Side-chain requirements of a nanobody against an archaeal helix-turn-helix protein

A mostly helical surface that mixes nonpolar, hydroxyl-bearing and charged side chains poses a problem of balance: a binder must cover the nonpolar groups without depriving their polar neighbors of water or other partners. The HTH domain-containing protein of a Candidatus Bathyarchaeota archaeon offered such a surface to a 119-residue nanobody. All structures and binding effects described here were computed, and none is an experimental finding.

Target sequence: MYILRLSDLEKYILRTLSSSDKPLTCIEIARKLGIDGRKIAGKLRALKRLNYVIESDKKYSITHRGRDALLDL

Starting nanobody: QVQLVESGGGLVQAGGSLRLSCAASGSFIILGAAGWYRQAPGKQRELVATINVLGGAKYADSVKGRFTISRDNAKNTVYLQMNSLKPEDTAVYYCRHNIISGGPYGPYWGQGTQVTVSS

Here is the predicted structure of the unmutated complex.
């Protein structure tokens, strides 16, 4: 089966959200990963377009599809 | 539970080198951003170097060109290569890690390893 290829940074973002007990802001994710917030924001937009994350109130959560994408890696 | 174990400290003459290691113990742990800090007697703890999840590094001005931080994500280990050591580098060195998976939200600190640089 075809497996969608995610960048290393996108994988780290999904893992961070999957392991969090609450939604996280872009800045919170960036701080955990040590990555510039603008790069995180760009990747969050890409993941949102794929329906791997959802945004509410500037906070991000992983979707069921996002969790499945991590399992397929 | 997550434990950070530093090693590689010791006594060295000025101009010498040491390599510090910081291994995170535990299964299924994914480390986030990491760093090395140091504290000399009578001084506050100061940042030495940081490394992000992709290997991007930043350094304090006092160590640029002499120290190199690196990571091995397969071993959950972060390193500090310290070259051209000076007496003013004498301090207890601490590693610090975030956890992004496999444990409670960090940060976690190691116990510290003594580095002593003699003239």

Residues are numbered sequentially along each chain, not by an antibody scheme. Each mutant was made from, and compared with, the parent sequence, meaning the best design up to that point. Mutations always refer to the nanobody, and target residues are identified as such.

1. G32S in CDR1 was combined with S101K in CDR3. G32 had grazed target K32, and S101 had hydrogen-bonded to target S19. Predicted affinity decreased sharply. The mutant could not be placed reliably on the target, and neither mutation could be singled out as the cause.

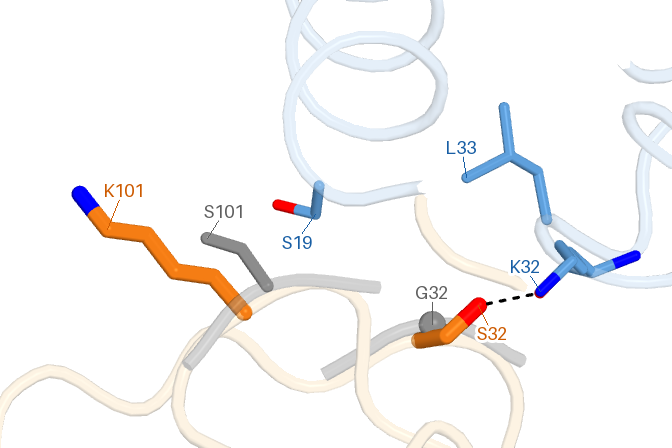
G32S and S101K near target S19, K32 and L33, with old side chains in gray, new ones in orange and target residues in blue. These views use one predicted model apiece and draw its polar contacts as dashes; the discussion ignores those that don't recur across predictions.

2. P107S replaced a CDR3 proline that had no persistent contact with the target. The ranking was essentially unchanged, and the parent was kept. Serine made no lasting contact either, suggesting that the rigid ring mattered little here.

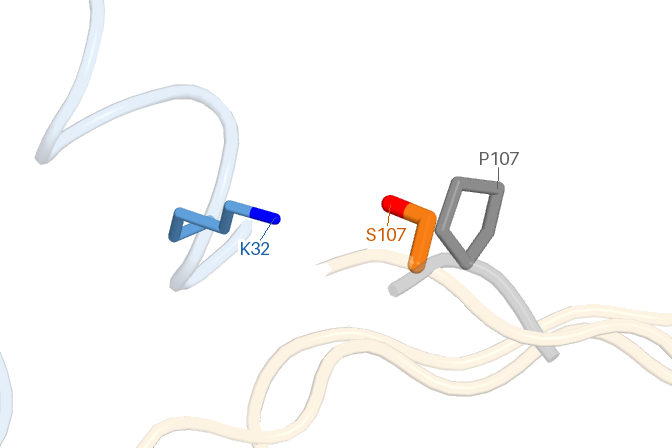
P107S, shown with target K32.

3. N52E altered a CDR2 asparagine that lay against target G34 and I35 and hydrogen-bonded to the G34 backbone. The calculation strongly disfavored it, yielding no dependable complex. Glutamate is longer, charged and unable to donate a side-chain hydrogen bond, any of which might have spoiled the fit against this loop.

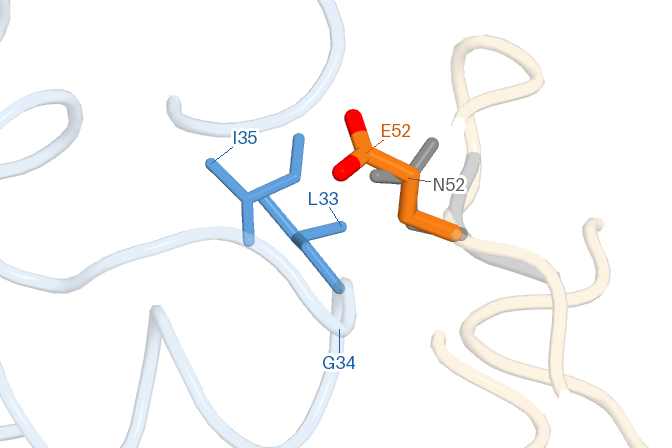
N52E beside target L33, G34 and I35.

4. I30T changed a CDR1 residue that only brushed target Y12 and R15. The mutant ranked level with the parent and was not retained. Threonine rested on target Y12 while the bond from S101 to target S19 disappeared, so a small gain and loss may have cancelled.

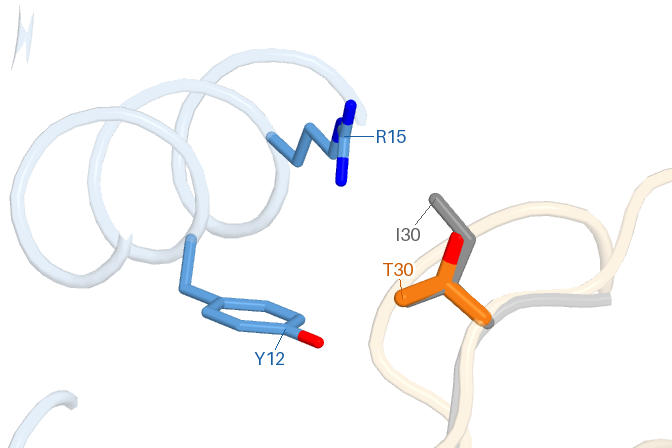
I30T with target Y12 and R15.

5. A33Y was paired with N52S. A33 had formed a main-chain hydrogen bond with the backbone of target K32, and N52 had engaged target G34 and I35. This mutant ranked worse, and its binding mode was uncertain. Crowding by tyrosine and loss of the asparagine contacts were both plausible explanations.

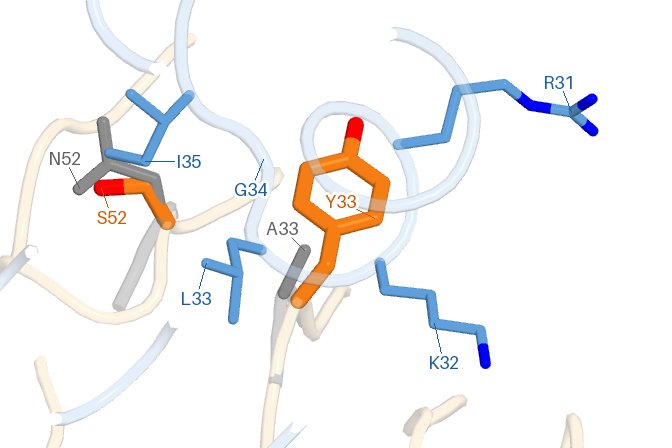
A33Y and N52S along target R31 to I35.

6. N98E changed a CDR3 residue lying at the fringe of target R31 and K32. Predicted affinity increased, and the mutant became the parent sequence. E98 formed a salt bridge with target R31 and packed against target K32, although Y105 lost its packing on that lysine. A longer, acidic side chain probably suited this basic patch better than a neutral amide.

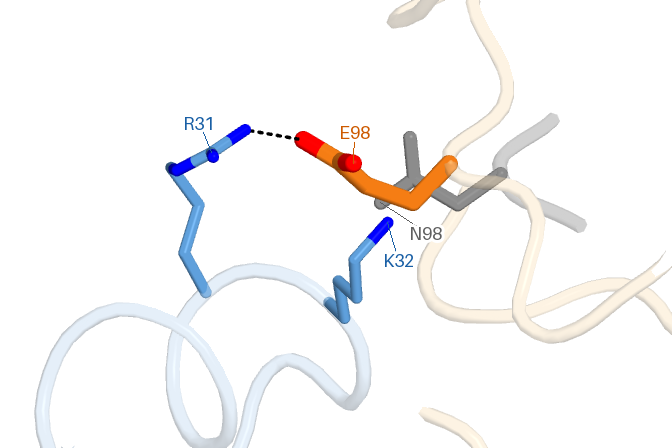
N98E next to target R31 and K32.

7. G102K added a side chain at a CDR3 position without regular target contact. The calculation favored the mutant, which was carried forward. K102 itself still had no stable partner, but E98 gained a salt bridge to target K32, and the backbones of G103 and Y105 hydrogen-bonded to the same residue. The bond from S101 to target S19 was lost. The benefit appeared indirect, perhaps because replacing a flexible glycine reshaped the loop.

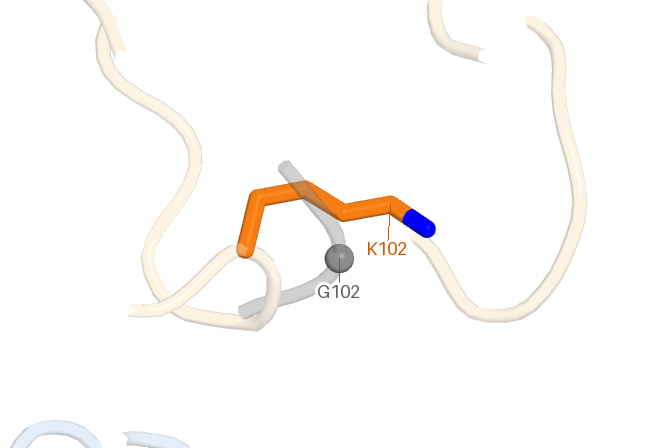
G102K, with the old binder overlaid on the new pose and no target residue close enough to draw.

8. V53W enlarged a CDR2 valine that sat against target Y12 and L33 and shared a backbone hydrogen bond with L33. The mutant ranked far worse. No credible complex emerged, probably because the indole could not fit where valine lay close to the target.

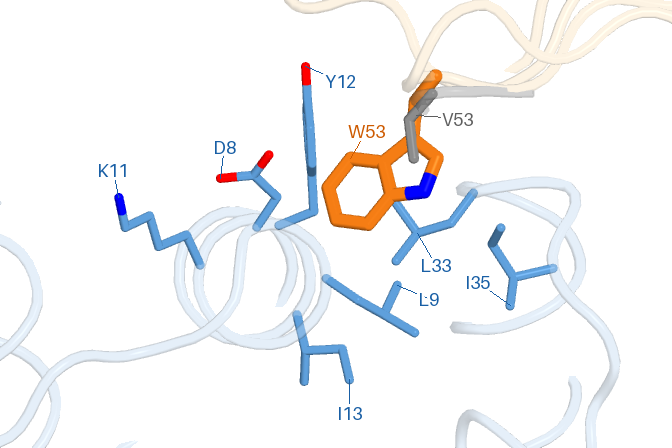
V53W, laid onto the earlier pose, among target L9, Y12, L33 and I35.

9. P104E replaced a CDR3 proline that skimmed target S20, D21, K22, L24, R31 and K32. Predicted affinity hardly moved, so the parent stood. Glutamate lay against target D21 and K22 and hydrogen-bonded to the D21 backbone, but repulsion from the D21 carboxylate may have offset those gains.

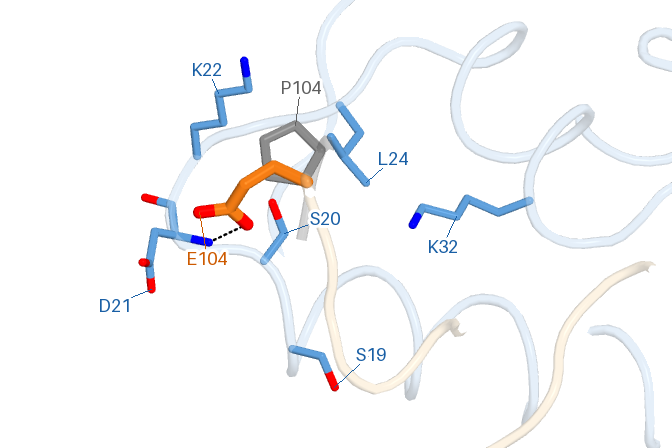
P104E near target S20, D21, K22 and L24.

10. R96P changed a residue at the base of CDR3 that had no sustained target contact. A large decrease in predicted affinity followed. The nanobody shifted, and although N52 regained its bond to the target G34 backbone, E98 lost its salt bridge to target R31, and I99 and G103 their backbone bonds to target K32. Proline, which lacks an amide hydrogen, may have distorted the strand supporting the loop.

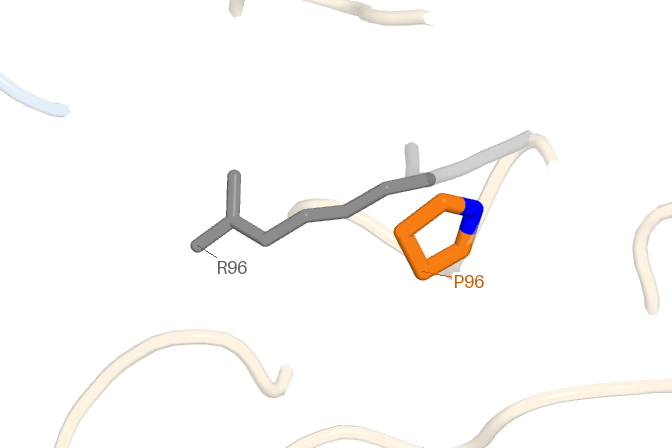
R96P, with the old binder overlaid on the new pose and no target residue within drawing range.

11. I100N made a CDR3 position polar where isoleucine had covered target Y12, T16 and L33. It was heavily disfavored by the calculation. Asparagine only grazed target S19 and K32, both E98 salt bridges vanished, and I99 lost its bond to target K32, while Y105 moved against target D21. The isoleucine seemed to be a hydrophobic anchor on which neighboring polar contacts depended.

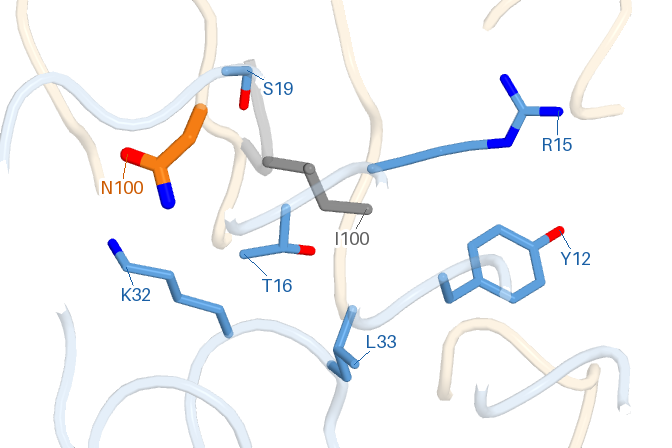
I100N with target Y12, T16, S19, K32 and L33.

12. P104I again replaced the proline that loosely touched the region around target D21 and K32. The mutant ranked below the parent. Isoleucine found no lasting contact, and G103 and Y105 lost their backbone bonds to target K32. Since glutamate had been tolerated, the branched, nonpolar replacement was a likelier cause than the loss of proline itself.

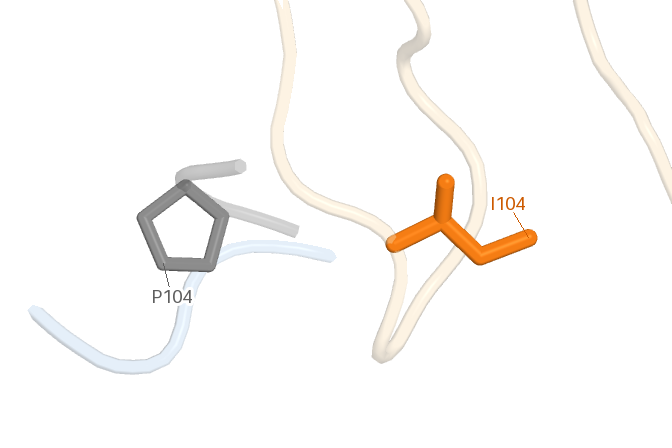
P104I, with the old binder overlaid on the new pose and no target residue near enough to show.

13. I99Q altered a CDR3 residue that bonded to target K32 through its backbone. Predicted affinity decreased. Glutamine kept that bond, but target K32 lost its salt bridge with E98 and its bonds with G103 and Y105. The isoleucine side chain may therefore have helped to hold the loop in shape.

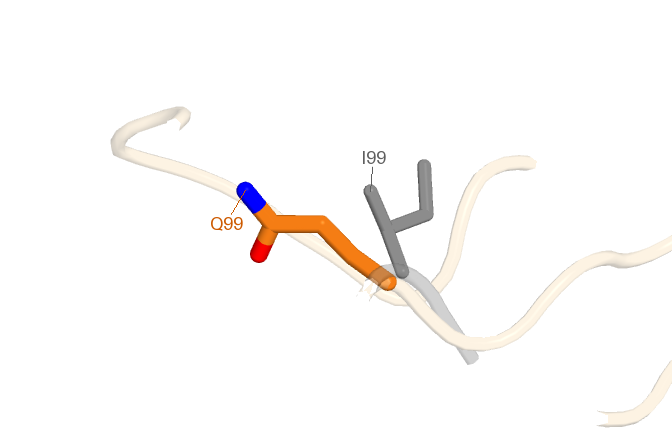
I99Q, with no target residue close enough to draw.

14. N52Y put an aromatic ring where asparagine lay against target G34 and I35. The calculation ranked it much worse and found no trustworthy binding mode. As with glutamate, the larger side chain may have lacked room beside the target loop.

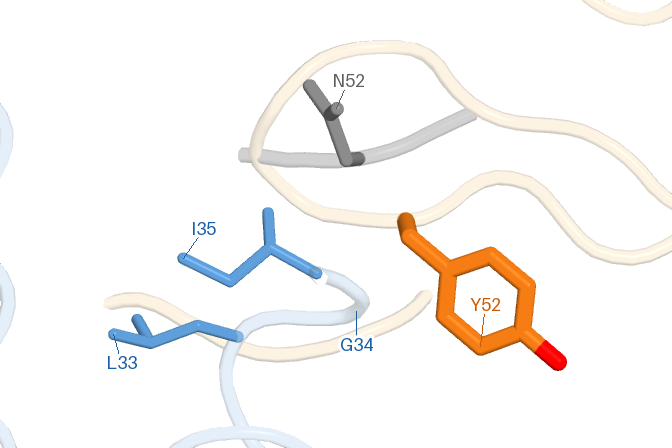
N52Y beside target L33, G34 and I35.

15. Y105F and P107S were introduced together in CDR3. Y105 had bonded to target K32 through its backbone, whereas P107 had no consistent contact. The double mutant ranked better and became the parent. F105 packed against target T16, S19, S20 and K32, and S107 just reached target K32. The backbones of I100 and K102 bonded to target S19, and A33 met target L33. In exchange, L54 left target Y12, E98 lost target R31, and I99 lost its bond to target K32. Removing the hydroxyl may have let the ring settle against the helix end. P107S had been neutral in an earlier background, but its share here was not isolated.

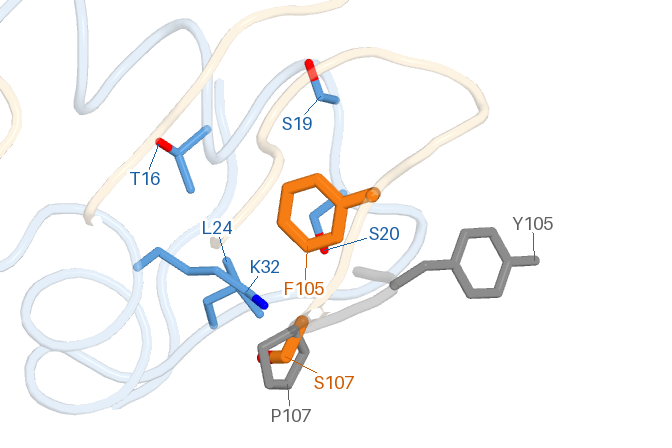
Y105F and P107S with target T16, S19, S20, L24 and K32, the old binder overlaid on the new pose.

16. A33W was combined with F105D. A33 had contacted target L33 and the K32 backbone, and F105 had covered target T16, S19, S20 and K32. Predicted affinity fell steeply. W33 kept the backbone bond and touched target G34, and D105 formed a salt bridge with target K32. However, E98 lost its own bridge to that lysine, and I100 lost its contacts with target Y12 and S19. New contacts from L54 to target D8 and N73 to target Y12 evidently did not compensate. Either tryptophan bulk or the missing phenyl ring could have been responsible.

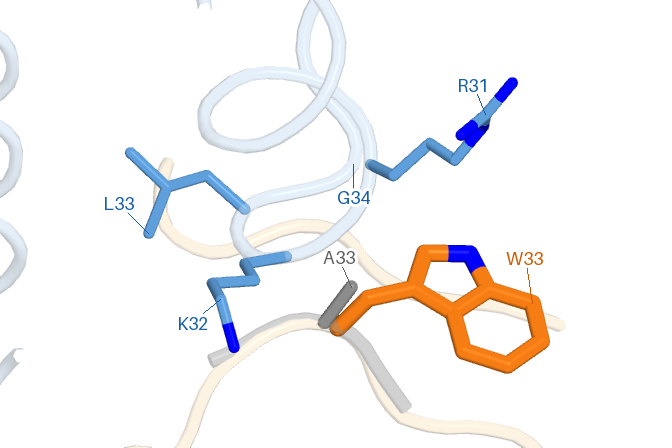
A33W with target R31, K32, L33 and G34.

17. K102G and S107P restored two starting residues. K102 had bonded through its backbone to target S19, with its charge near target R67, and S107 had brushed target K32. The calculation disfavored the pair. Neither replacement held a target contact, A33 left target L33, and F105 left target T16, although L54 and N73 reached target Y12 and I100 reached target L33. This was consistent with glycine loosening the loop, but the two effects could not be separated.

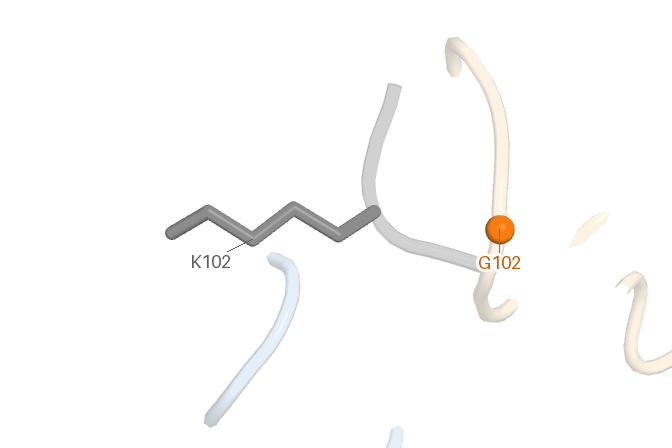
K102G, with the old binder overlaid on the new pose and no target residue close enough to appear.

18. G32T added a branched side chain at the CDR1 glycine that grazed target K32. The mutant ranked far below the parent. T32 bonded to the target K32 backbone and touched target L33, but A33, E98 and I100 lost their packing on target L33, K32 and Y12, respectively. The added bulk probably displaced more valuable contacts, which would also fit the result for the G32S double mutant.

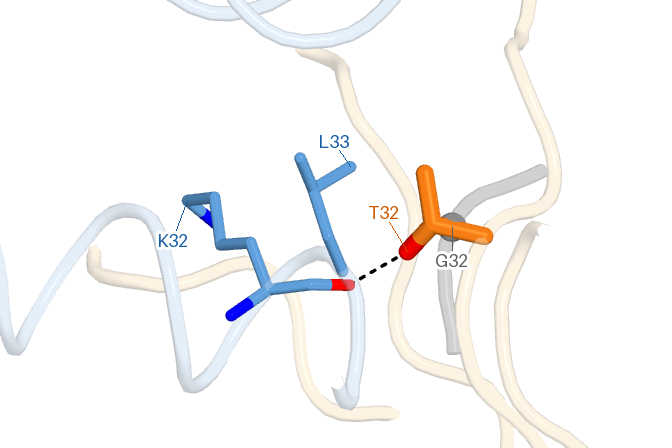
G32T against target K32 and L33.

19. I100H replaced the isoleucine that packed on target Y12, T16 and K32 and bonded through its backbone to target S19. Predicted affinity decreased greatly. Histidine bonded to target S19 and lay against S19 and K32, but no longer covered target Y12 or T16. E98 traded its salt bridge with target K32 for a backbone bond, K102 lost target S19, and A33 lost target L33, while L54 regained target Y12. Like asparagine, histidine seemed a poor substitute for an aliphatic anchor.

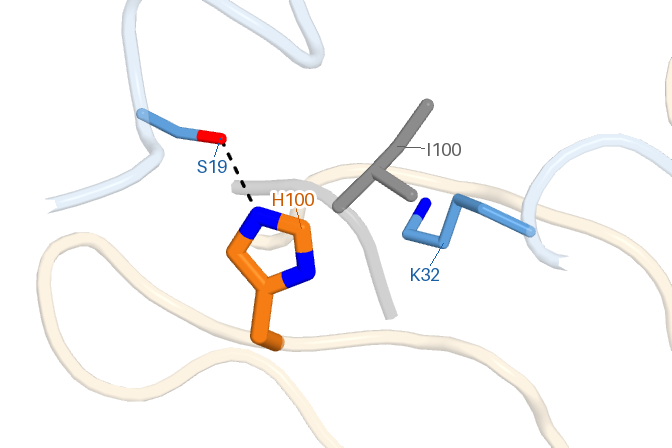
I100H with target S19 and K32, the old binder overlaid on the new pose.

The best design overall was mutant 15, carrying N98E, G102K, Y105F and P107S. It ranked far better than the starting nanobody, and its interface was predicted with confidence.

Final nanobody: QVQLVESGGGLVQAGGSLRLSCAASGSFIILGAAGWYRQAPGKQRELVATINVLGGAKYADSVKGRFTISRDNAKNTVYLQMNSLKPEDTAVYYCRHEIISKGPFGSYWGQGTQVTVSS

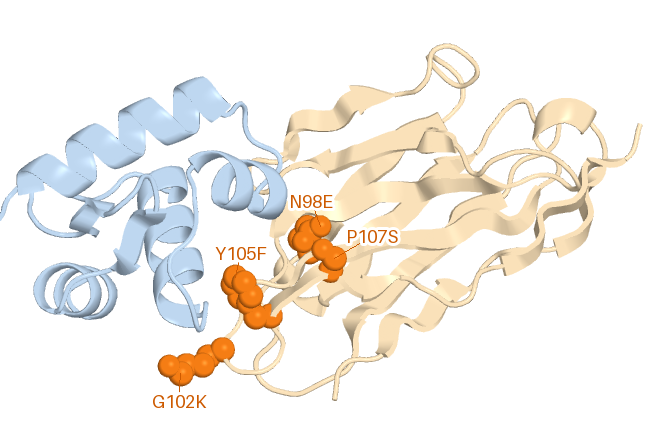
The final complex, with the target in pale blue, the binder in pale orange and the side chains that differ from the start as orange spheres.

For this target, the predictions favored compact aliphatic side chains, V53 and I100, on the patch formed by target Y12, T16, L33 and I35, with L54 alongside. They favored an acid at position 98 facing target R31 and K32 and, in combination with S107, phenylalanine at 105 over target T16, S19, S20 and K32. Backbone bonds completed the modelled interface, from A33 and V53 to target K32 and L33, and from I100 and K102 to target S19. K102 was preferred to glycine, and R96 and I99 were worth keeping, apparently for loop shape.

The calculations disfavored larger residues at 32, 52 and 53, polar residues at 99 and 100, proline at 96 and isoleucine at 104. Aromatic residues at 33 fared poorly too, though only in double mutants. A new hydrogen bond or salt bridge did not improve predicted affinity when it came at the expense of the packing around I100.